Recognition of ribosomal protein uS17 by a helical minibinder

An exposed β-sheet is a difficult surface to recognize. Its greasy side chains lie among charged ones, and its backbone offers hydrogen bonds only in fixed directions, so a partner must cover the former while satisfying the latter. Here that surface belongs to small ribosomal subunit protein uS17 from Nitrososphaerota, and the partner is a 64-residue binder with two helices. The structures and effects described here are predictions from a structural model, plausible but unverified.

Target sequence: MKNIGLNIEQPTTDCDDHHCPFHGQISIRGKLIQAKLIKTKARRTAVVRIEFFHYVKKYMRYEKRRRNIIAHISPCLNVNDNDSVTIGECRPLSKNVSFVVLGRVN

Starting binder: GNEDDEDDEEIREFARELRQNIREFREAAREAAERGNYEEARKILQMAEFNAQIFSLLAGDDDQ

Every replacement is made in the binder. Each mutant is built on and compared with the reference, the best design so far, and its replacements are carried forward only if it becomes the new reference.

1. The mutant p.Glu3Asp, p.Asn21Gln alters an N-terminal loop residue with no steady contact and a helix 1 residue that hydrogen-bonds to target His54 and the Phe53 backbone. The predicted effect on binding is favorable, and this becomes the reference. Gln21 keeps the His54 bond, packs against that ring and now bonds to the backbone of target Tyr55. Its extra reach probably helps, since Asp3 remains unengaged, though neither replacement is tested alone.

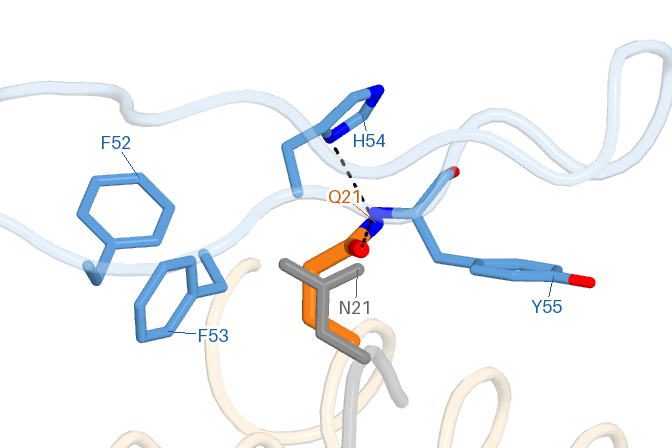
Position 21 in p.Asn21Gln, beside target residues Phe52 to Tyr55, with the old side chain gray, the new one orange and the target's residues blue. In every panel, a dashed line is a polar contact in that particular model; the description keeps to bonds found in a majority of the models.

2. The pair p.Phe14Tyr, p.Glu17Trp lies in helix 1. Phe14 rests on target Ile50, Phe52, Arg67 and Ile69, while Glu17 touches Phe52 and forms a salt bridge with Arg67. In the model, the pair hurts binding badly, and no reliable complex emerges. Losing the charge pair or bringing a hydroxyl into a greasy patch could be responsible.

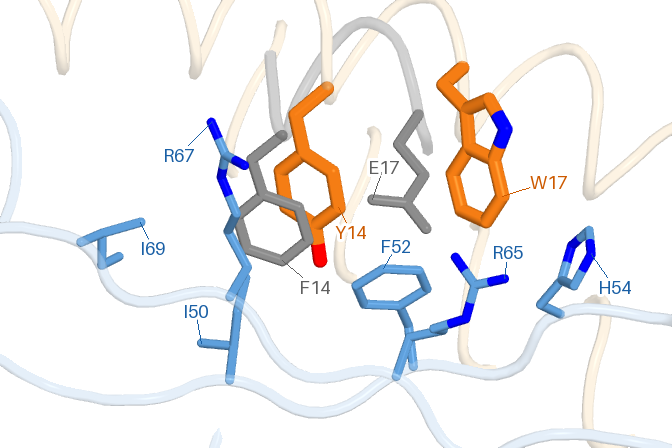
The replacements p.Phe14Tyr and p.Glu17Trp, with target Ile50, Phe52, Arg67 and Ile69.

3. In p.Ala28Ser, p.Ile54Glu, the original helix 1 alanine meets target Tyr55, and the helix 2 isoleucine lies against target Ile33, Ile50 and Phe52. This mutant is predicted to fall far short of the reference, and its position on the target is uncertain. The cost of burying a carboxylate among hydrophobic groups makes Glu54 the likelier cause.

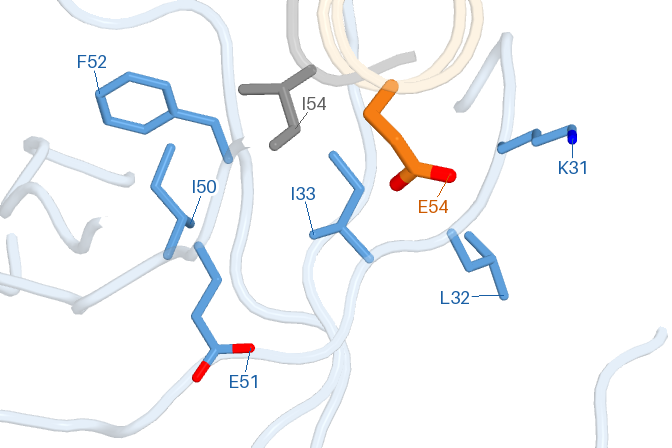
The replacement p.Ile54Glu, near target Ile33, Ile50 and Phe52.

4. The combination p.Gln21Asn, p.Phe50Thr, p.Ser56Arg involves Gln21, bonded to target His54 and Tyr55, and two helix 2 residues, Phe50 on target Phe53 and Ser56 on target Lys31. Relative to the reference, it is predicted to bind far worse, and the model cannot place it reliably. The starting design accommodates Asn21, so suspicion falls on the lost aromatic ring and the positive charge introduced beside a lysine.

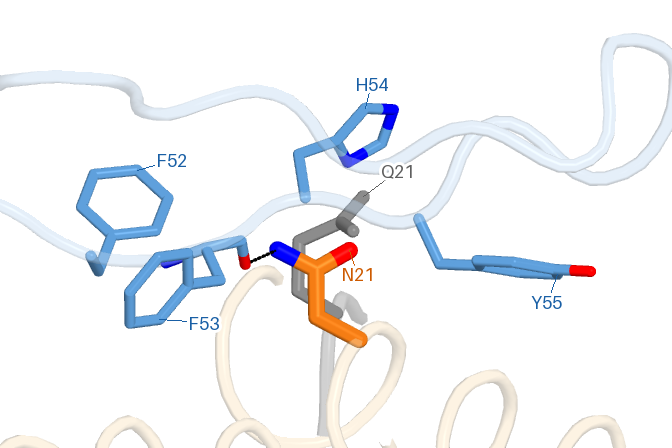
The replacement p.Gln21Asn, beside target Phe52 to Tyr55.

5. The mutant p.Ile11Val, p.Phe14Tyr, p.Met47Phe changes Ile11 in helix 1, which has no steady partner in this reference, Phe14 on the patch around target Phe52, and Met47 in helix 2, against target Phe53 and Tyr62. The computed effect on binding is strongly detrimental, with no dependable pose. Tyr14 recurs from mutant 2, but a rigid ring in place of flexible methionine may also fit poorly.

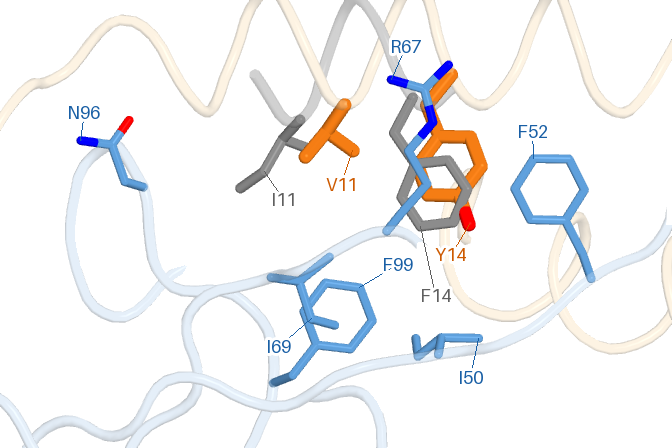
The replacements p.Phe14Tyr and p.Ile11Val, with target Ile50, Phe52, Ile69 and Phe99.

6. In p.Gln21Phe, p.Glu24Tyr, p.Asp61Thr, Gln21 starts out bonded to target His54 and Tyr55, Glu24 in helix 1 leans on Tyr55, and Asp61 in the C-terminal loop has no lasting contact. The combination greatly hurts predicted binding and leaves the binder's placement unresolved. Phenylalanine cannot supply the glutamine's hydrogen bonds, a plausible but unisolated cause.

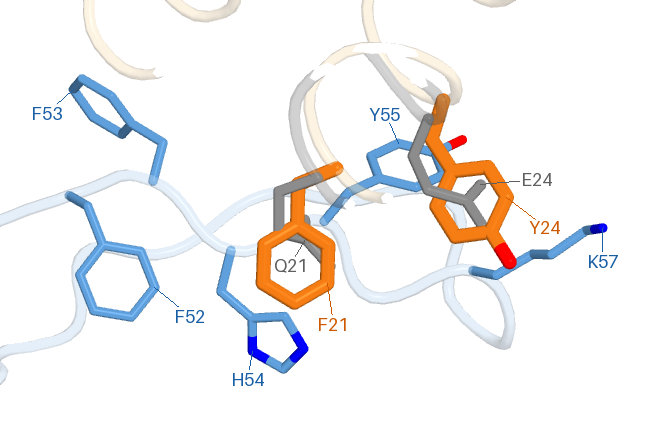
The replacements p.Gln21Phe and p.Glu24Tyr, near target His54, Tyr55 and Lys57.

7. The pair p.Asp5Pro, p.Glu6Leu sits in the N-terminal loop, where Asp5 grazes target Asn96 and Glu6 has no steady partner. This mutant far outperforms the reference in predicted binding and succeeds it. Pro5 packs against target Val47, Asn68, Ile69 and Ile70. Leu6 lies on target Arg67 and makes a backbone-to-backbone hydrogen bond with Asn68, to which the binder's Asp3 also gains a backbone bond. Although Phe14 leaves target Ile50, the loop apparently becomes an added anchor, with proline limiting its flexibility and both new residues covering nonpolar surface.

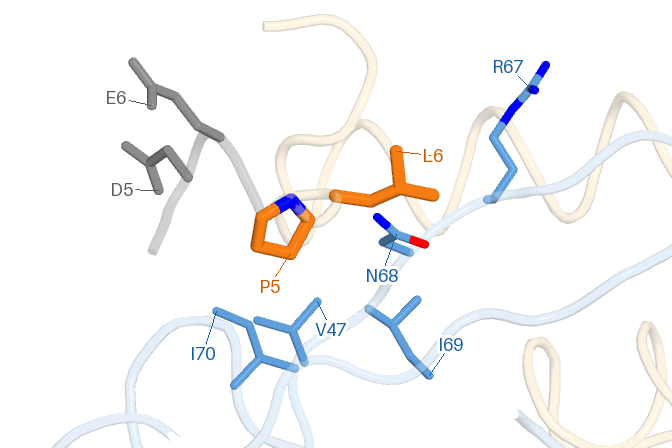
The replacements p.Asp5Pro and p.Glu6Leu by target Val47 and Arg67 to Ile70, with the old binder laid onto the new pose.

8. The combination p.Asp7Ser, p.Leu57Val, p.Leu58Val changes a loop residue that brushes target Asn96 and two helix 2 leucines. Leu57 touches target Ile33, Ile87, Gly88, Glu89 and Phe99, and Leu58 touches Phe99. Relative to the reference, the mutant is predicted to bind better, and it is carried forward. Val57 settles against target Lys31, Leu32, Ile33 and Phe99, Val58 keeps Phe99, and Ser7 still only brushes Asn96. The binder's Asp8 gains a bond to the Asn96 backbone, while Pro5 loses its packing on Asn68. Shorter side chains may seat the helix more closely, but credit cannot be divided.

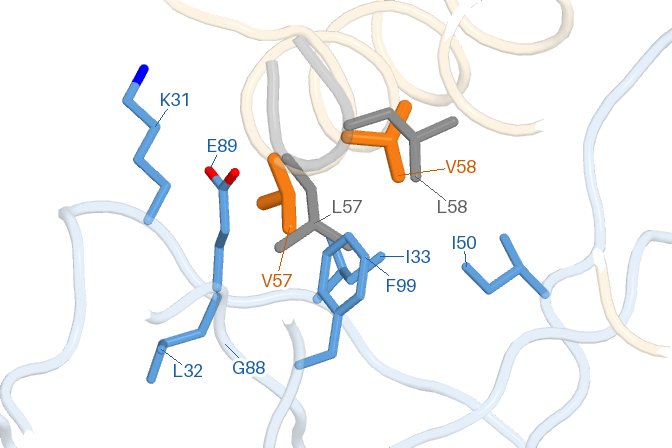
The replacements p.Leu57Val and p.Leu58Val, with target Lys31 to Ile33, Glu89 and Phe99.

9. In p.Pro5Lys, p.Glu24Trp, p.Phe25Ile, the original Pro5 covers target Val47, Ile69 and Ile70, Glu24 skims Tyr55, and Phe25 in helix 1 nestles among target Phe53, His54, Tyr55 and Tyr62. The predicted effect on binding is severely detrimental. Lys5 finds no stable partner, Trp24 only skims Tyr55, and Ile25 retains just Tyr62. The loop also loses its backbone bonds to target Asn68, so two anchoring regions seem to suffer together.

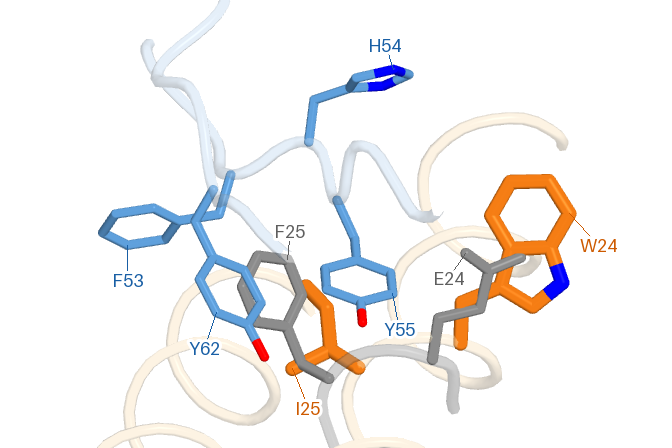
The replacements p.Phe25Ile and p.Glu24Trp, beside target Phe53, His54, Tyr55 and Tyr62.

10. The mutant p.Leu6Ile, p.Phe14Tyr, p.Met47Ile alters Leu6, packed against target Arg67 and Ile69 and bonded to Asn68; Phe14, on target Phe52 and Arg67; and Met47, on target Phe53 and Tyr62. These replacements markedly hurt modelled binding. All three new residues keep the same partners, so the contacts do not explain the loss.

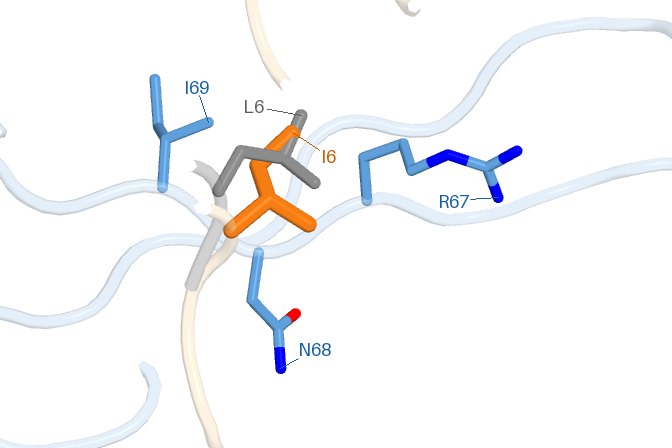
The replacement p.Leu6Ile, alongside target Arg67, Asn68 and Ile69.

11. The pair p.Asp8Leu, p.Phe14Ile changes helix 1, where Asp8 hydrogen-bonds to target Asn96 and Phe14 meets target Phe52 and Arg67. This mutant is expected to bind much more weakly than the reference. Leu8 packs against target Lys95 and Asn96 without hydrogen bonds. Ile14 keeps its partners, but the binder's Glu17 loses Phe52 and its Arg67 salt bridge, and Leu6 loses Ile69. Added grease apparently fails to repay the lost polar interactions.

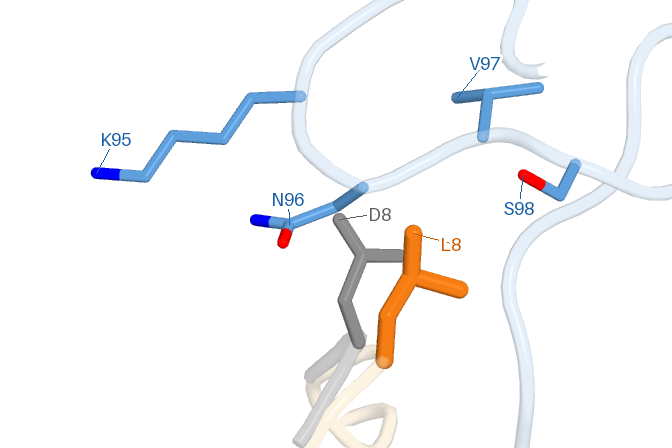
The replacement p.Asp8Leu, beside target Lys95 to Ser98.

12. In p.Asp3Trp, p.Pro5Trp, the original Asp3 has a salt bridge with target Arg49 and a backbone bond to Asn68, while Pro5 covers target Val47, Ile69 and Ile70. Relative to the reference, the mutant is computed to bind far worse. Trp3 merely grazes target Lys39, whereas Trp5 keeps the proline's partners and adds Lys41 and Asn68. Broader packing seems not to make up for the aspartate's bonds and the proline's rigidity.

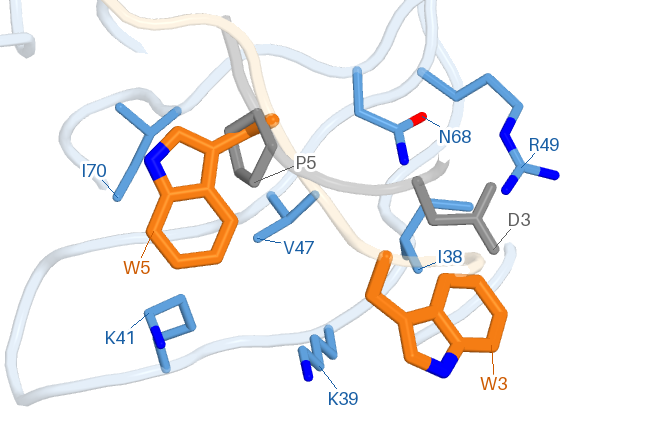
The replacements p.Pro5Trp and p.Asp3Trp, with target Lys39, Val47, Arg49 and Ile70.

13. The combination p.Leu6Phe, p.Phe50Met, p.Asn51Glu alters Leu6, along target Arg67 to Ile69, and two helix 2 residues touching target Phe53, with Asn51 also bonding to its backbone. The computed effect on binding is very detrimental, and no trustworthy arrangement results. Glutamate lacks asparagine's hydrogen-bond donor, which may matter, though the other replacements could contribute.

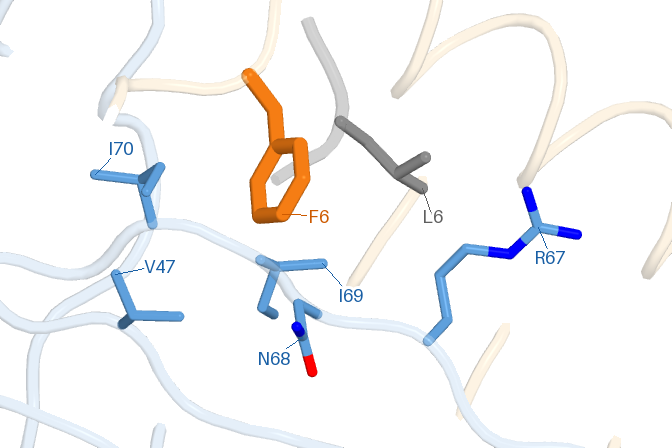
The replacement p.Leu6Phe, near target Val47 and Arg67 to Ile70.

14. The pair p.Leu6Tyr, p.Ser56Glu changes Leu6, whose backbone pairs with target Asn68, and Ser56, now only lightly touching target Lys31. It hurts predicted binding considerably. Glu56 gains a salt bridge with Lys31, and Tyr6 bonds to the Asn68 backbone and packs along Asn68 to Ile70. However, the binder's Pro5 leaves Val47 and Ile69, and Asp3 loses its Asn68 bond, suggesting that the large ring displaces the loop.

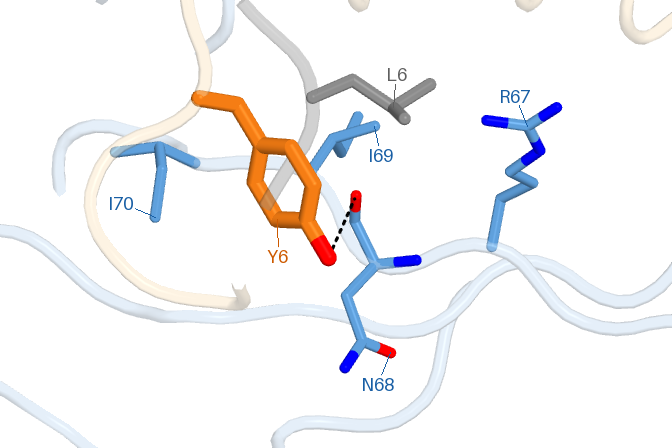
The replacement p.Leu6Tyr, alongside target Arg67 to Ile70.

15. In p.Glu17Pro, p.Leu18Pro, both original residues lie mid-helix against target Phe52, with Glu17 also paired to Arg67. This mutant greatly underperforms the reference in modelled binding. The binder shifts, bringing Pro18 against target Lys31 and Pro17 just within its reach, while contacts of Pro5 and Asp8 are lost. Proline has no backbone NH, so consecutive prolines probably distort helix 1.

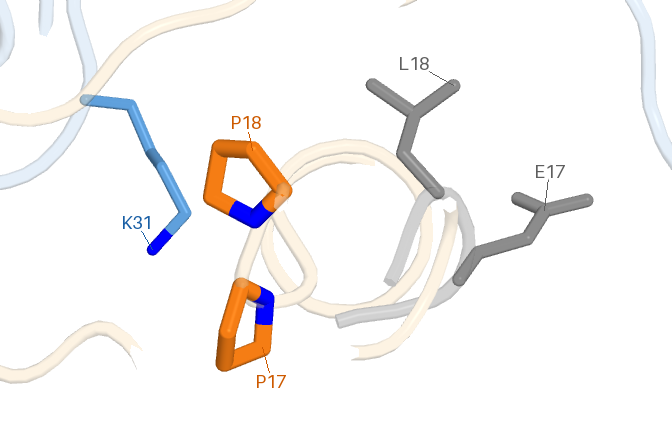
The replacements p.Glu17Pro and p.Leu18Pro near target Lys31, with the old binder laid onto the new pose.

16. The mutant p.Phe25Ala, p.Arg35Trp changes Phe25, among target Phe53, His54, Tyr55 and Tyr62, and Arg35 in helix 1, which skims target Met60. Relative to the reference, it is expected to bind worse, though the predicted loss is less drastic than that of the preceding mutant. Neither new residue makes steady contact. As with Ile25, a smaller side chain likely leaves the aromatic cluster underfilled.

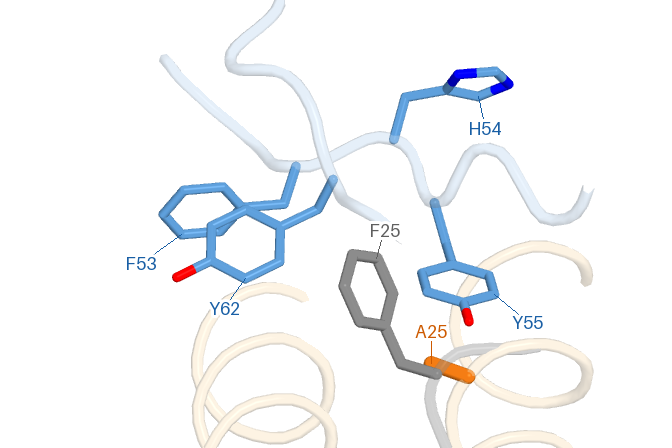
The replacement p.Phe25Ala, with target Phe53, His54, Tyr55 and Tyr62.

17. The pair p.Pro5Asn, p.Arg35Lys alters the proline on target Val47, Ile69 and Ile70 and the arginine at the fringe of target Met60. The predicted effect on binding is sharply detrimental. Neither new residue holds a contact, and the binder's Asp3 and Leu6 lose their backbone bonds to target Asn68. The same losses accompany Lys5, implying that a flexible polar residue here releases the loop.

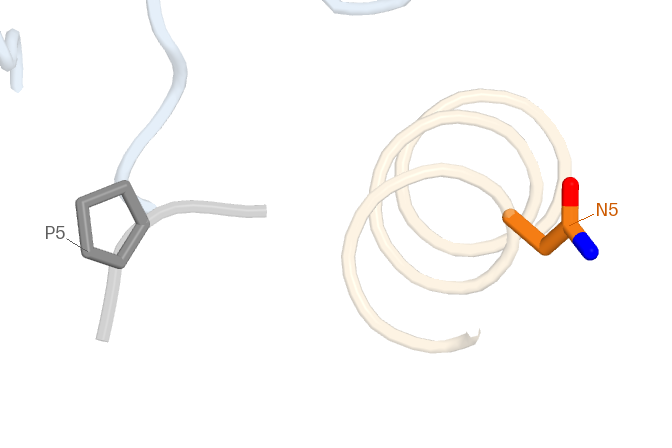
The replacement p.Pro5Asn, with the old binder laid onto the new pose and no target residue close enough to draw.

18. In p.Met47Ile, p.Asn51Phe, the original Met47 touches target Phe53 and Tyr62, and Asn51 bonds to the Phe53 backbone. The pair is computed to hurt binding heavily, without a credible docked structure. Ile47 keeps its contacts in mutant 10, so the lost asparagine amide is the stronger suspect, in agreement with mutant 13.

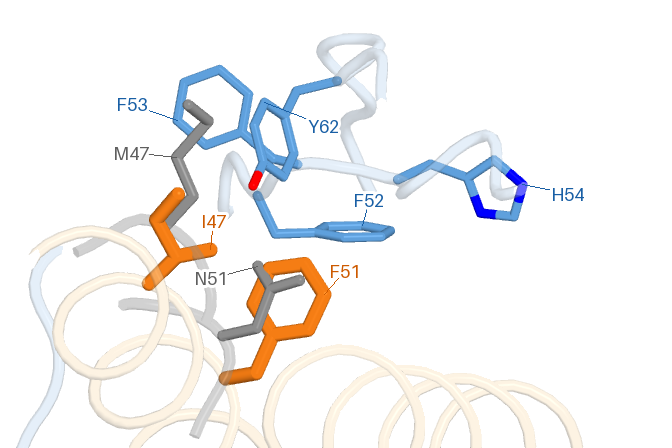
The replacements p.Asn51Phe and p.Met47Ile, with target Phe52 to His54 and Tyr62.

19. The mutant p.Leu18Arg, p.Glu24Ala changes Leu18, against target Phe52, and Glu24, at the edge of target Tyr55. It is predicted to bind far less well than the reference, and its orientation is undetermined. Since Glu24 contributes little contact, a charge forced against Phe52 is the more plausible cause.

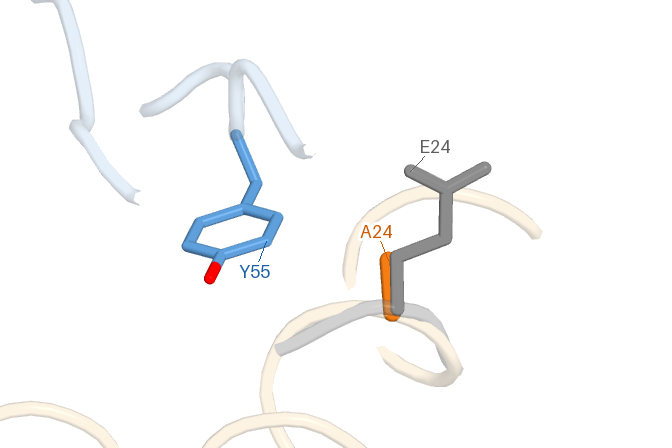
The replacement p.Glu24Ala near target Tyr55, with the mutant laid onto the earlier design's pose.

The best design overall is mutant 8, which carries p.Glu3Asp, p.Asp5Pro, p.Glu6Leu, p.Asp7Ser, p.Asn21Gln, p.Leu57Val and p.Leu58Val. Its interface is modelled with confidence, and its predicted binding far exceeds that of the starting design.

Final binder: GNDDPLSDEEIREFARELRQQIREFREAAREAAERGNYEEARKILQMAEFNAQIFSVVAGDDDQ

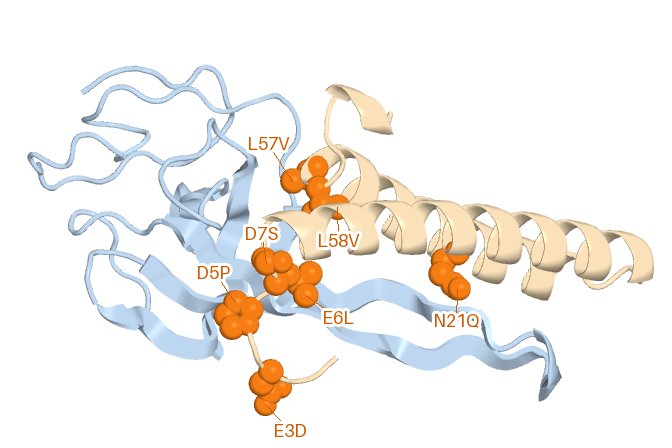
The whole final complex, with the target pale blue, the binder pale orange and side chains that differ from the start as orange spheres.

The predictions favor a binder that adds a docked N-terminal loop to its two helices, although every preference is inferred from grouped replacements. In that loop, Pro5 covers target Val47, Ile69 and Ile70, Leu6 pairs its backbone with Asn68, and Asp3 meets the charge of Arg49.

Along the helices, the favored side chains are nonpolar at binder Phe14, Leu18 and Ile54 around target Phe52, and at Phe25, Met47 and Phe50 around target Phe53. Compact valines at 57 and 58 suit target Phe99. Polar groups belong where they have partners: Asp8 with target Asn96, Glu17 with Arg67, Gln21 with His54 and Tyr55, and Asn51 with the Phe53 backbone. The predictions disfavor charges on the hydrophobic patch, prolines within helix 1, bulky aromatics or a polar position 5 in the loop, and the trade of a hydrogen-bonding side chain for extra bulk.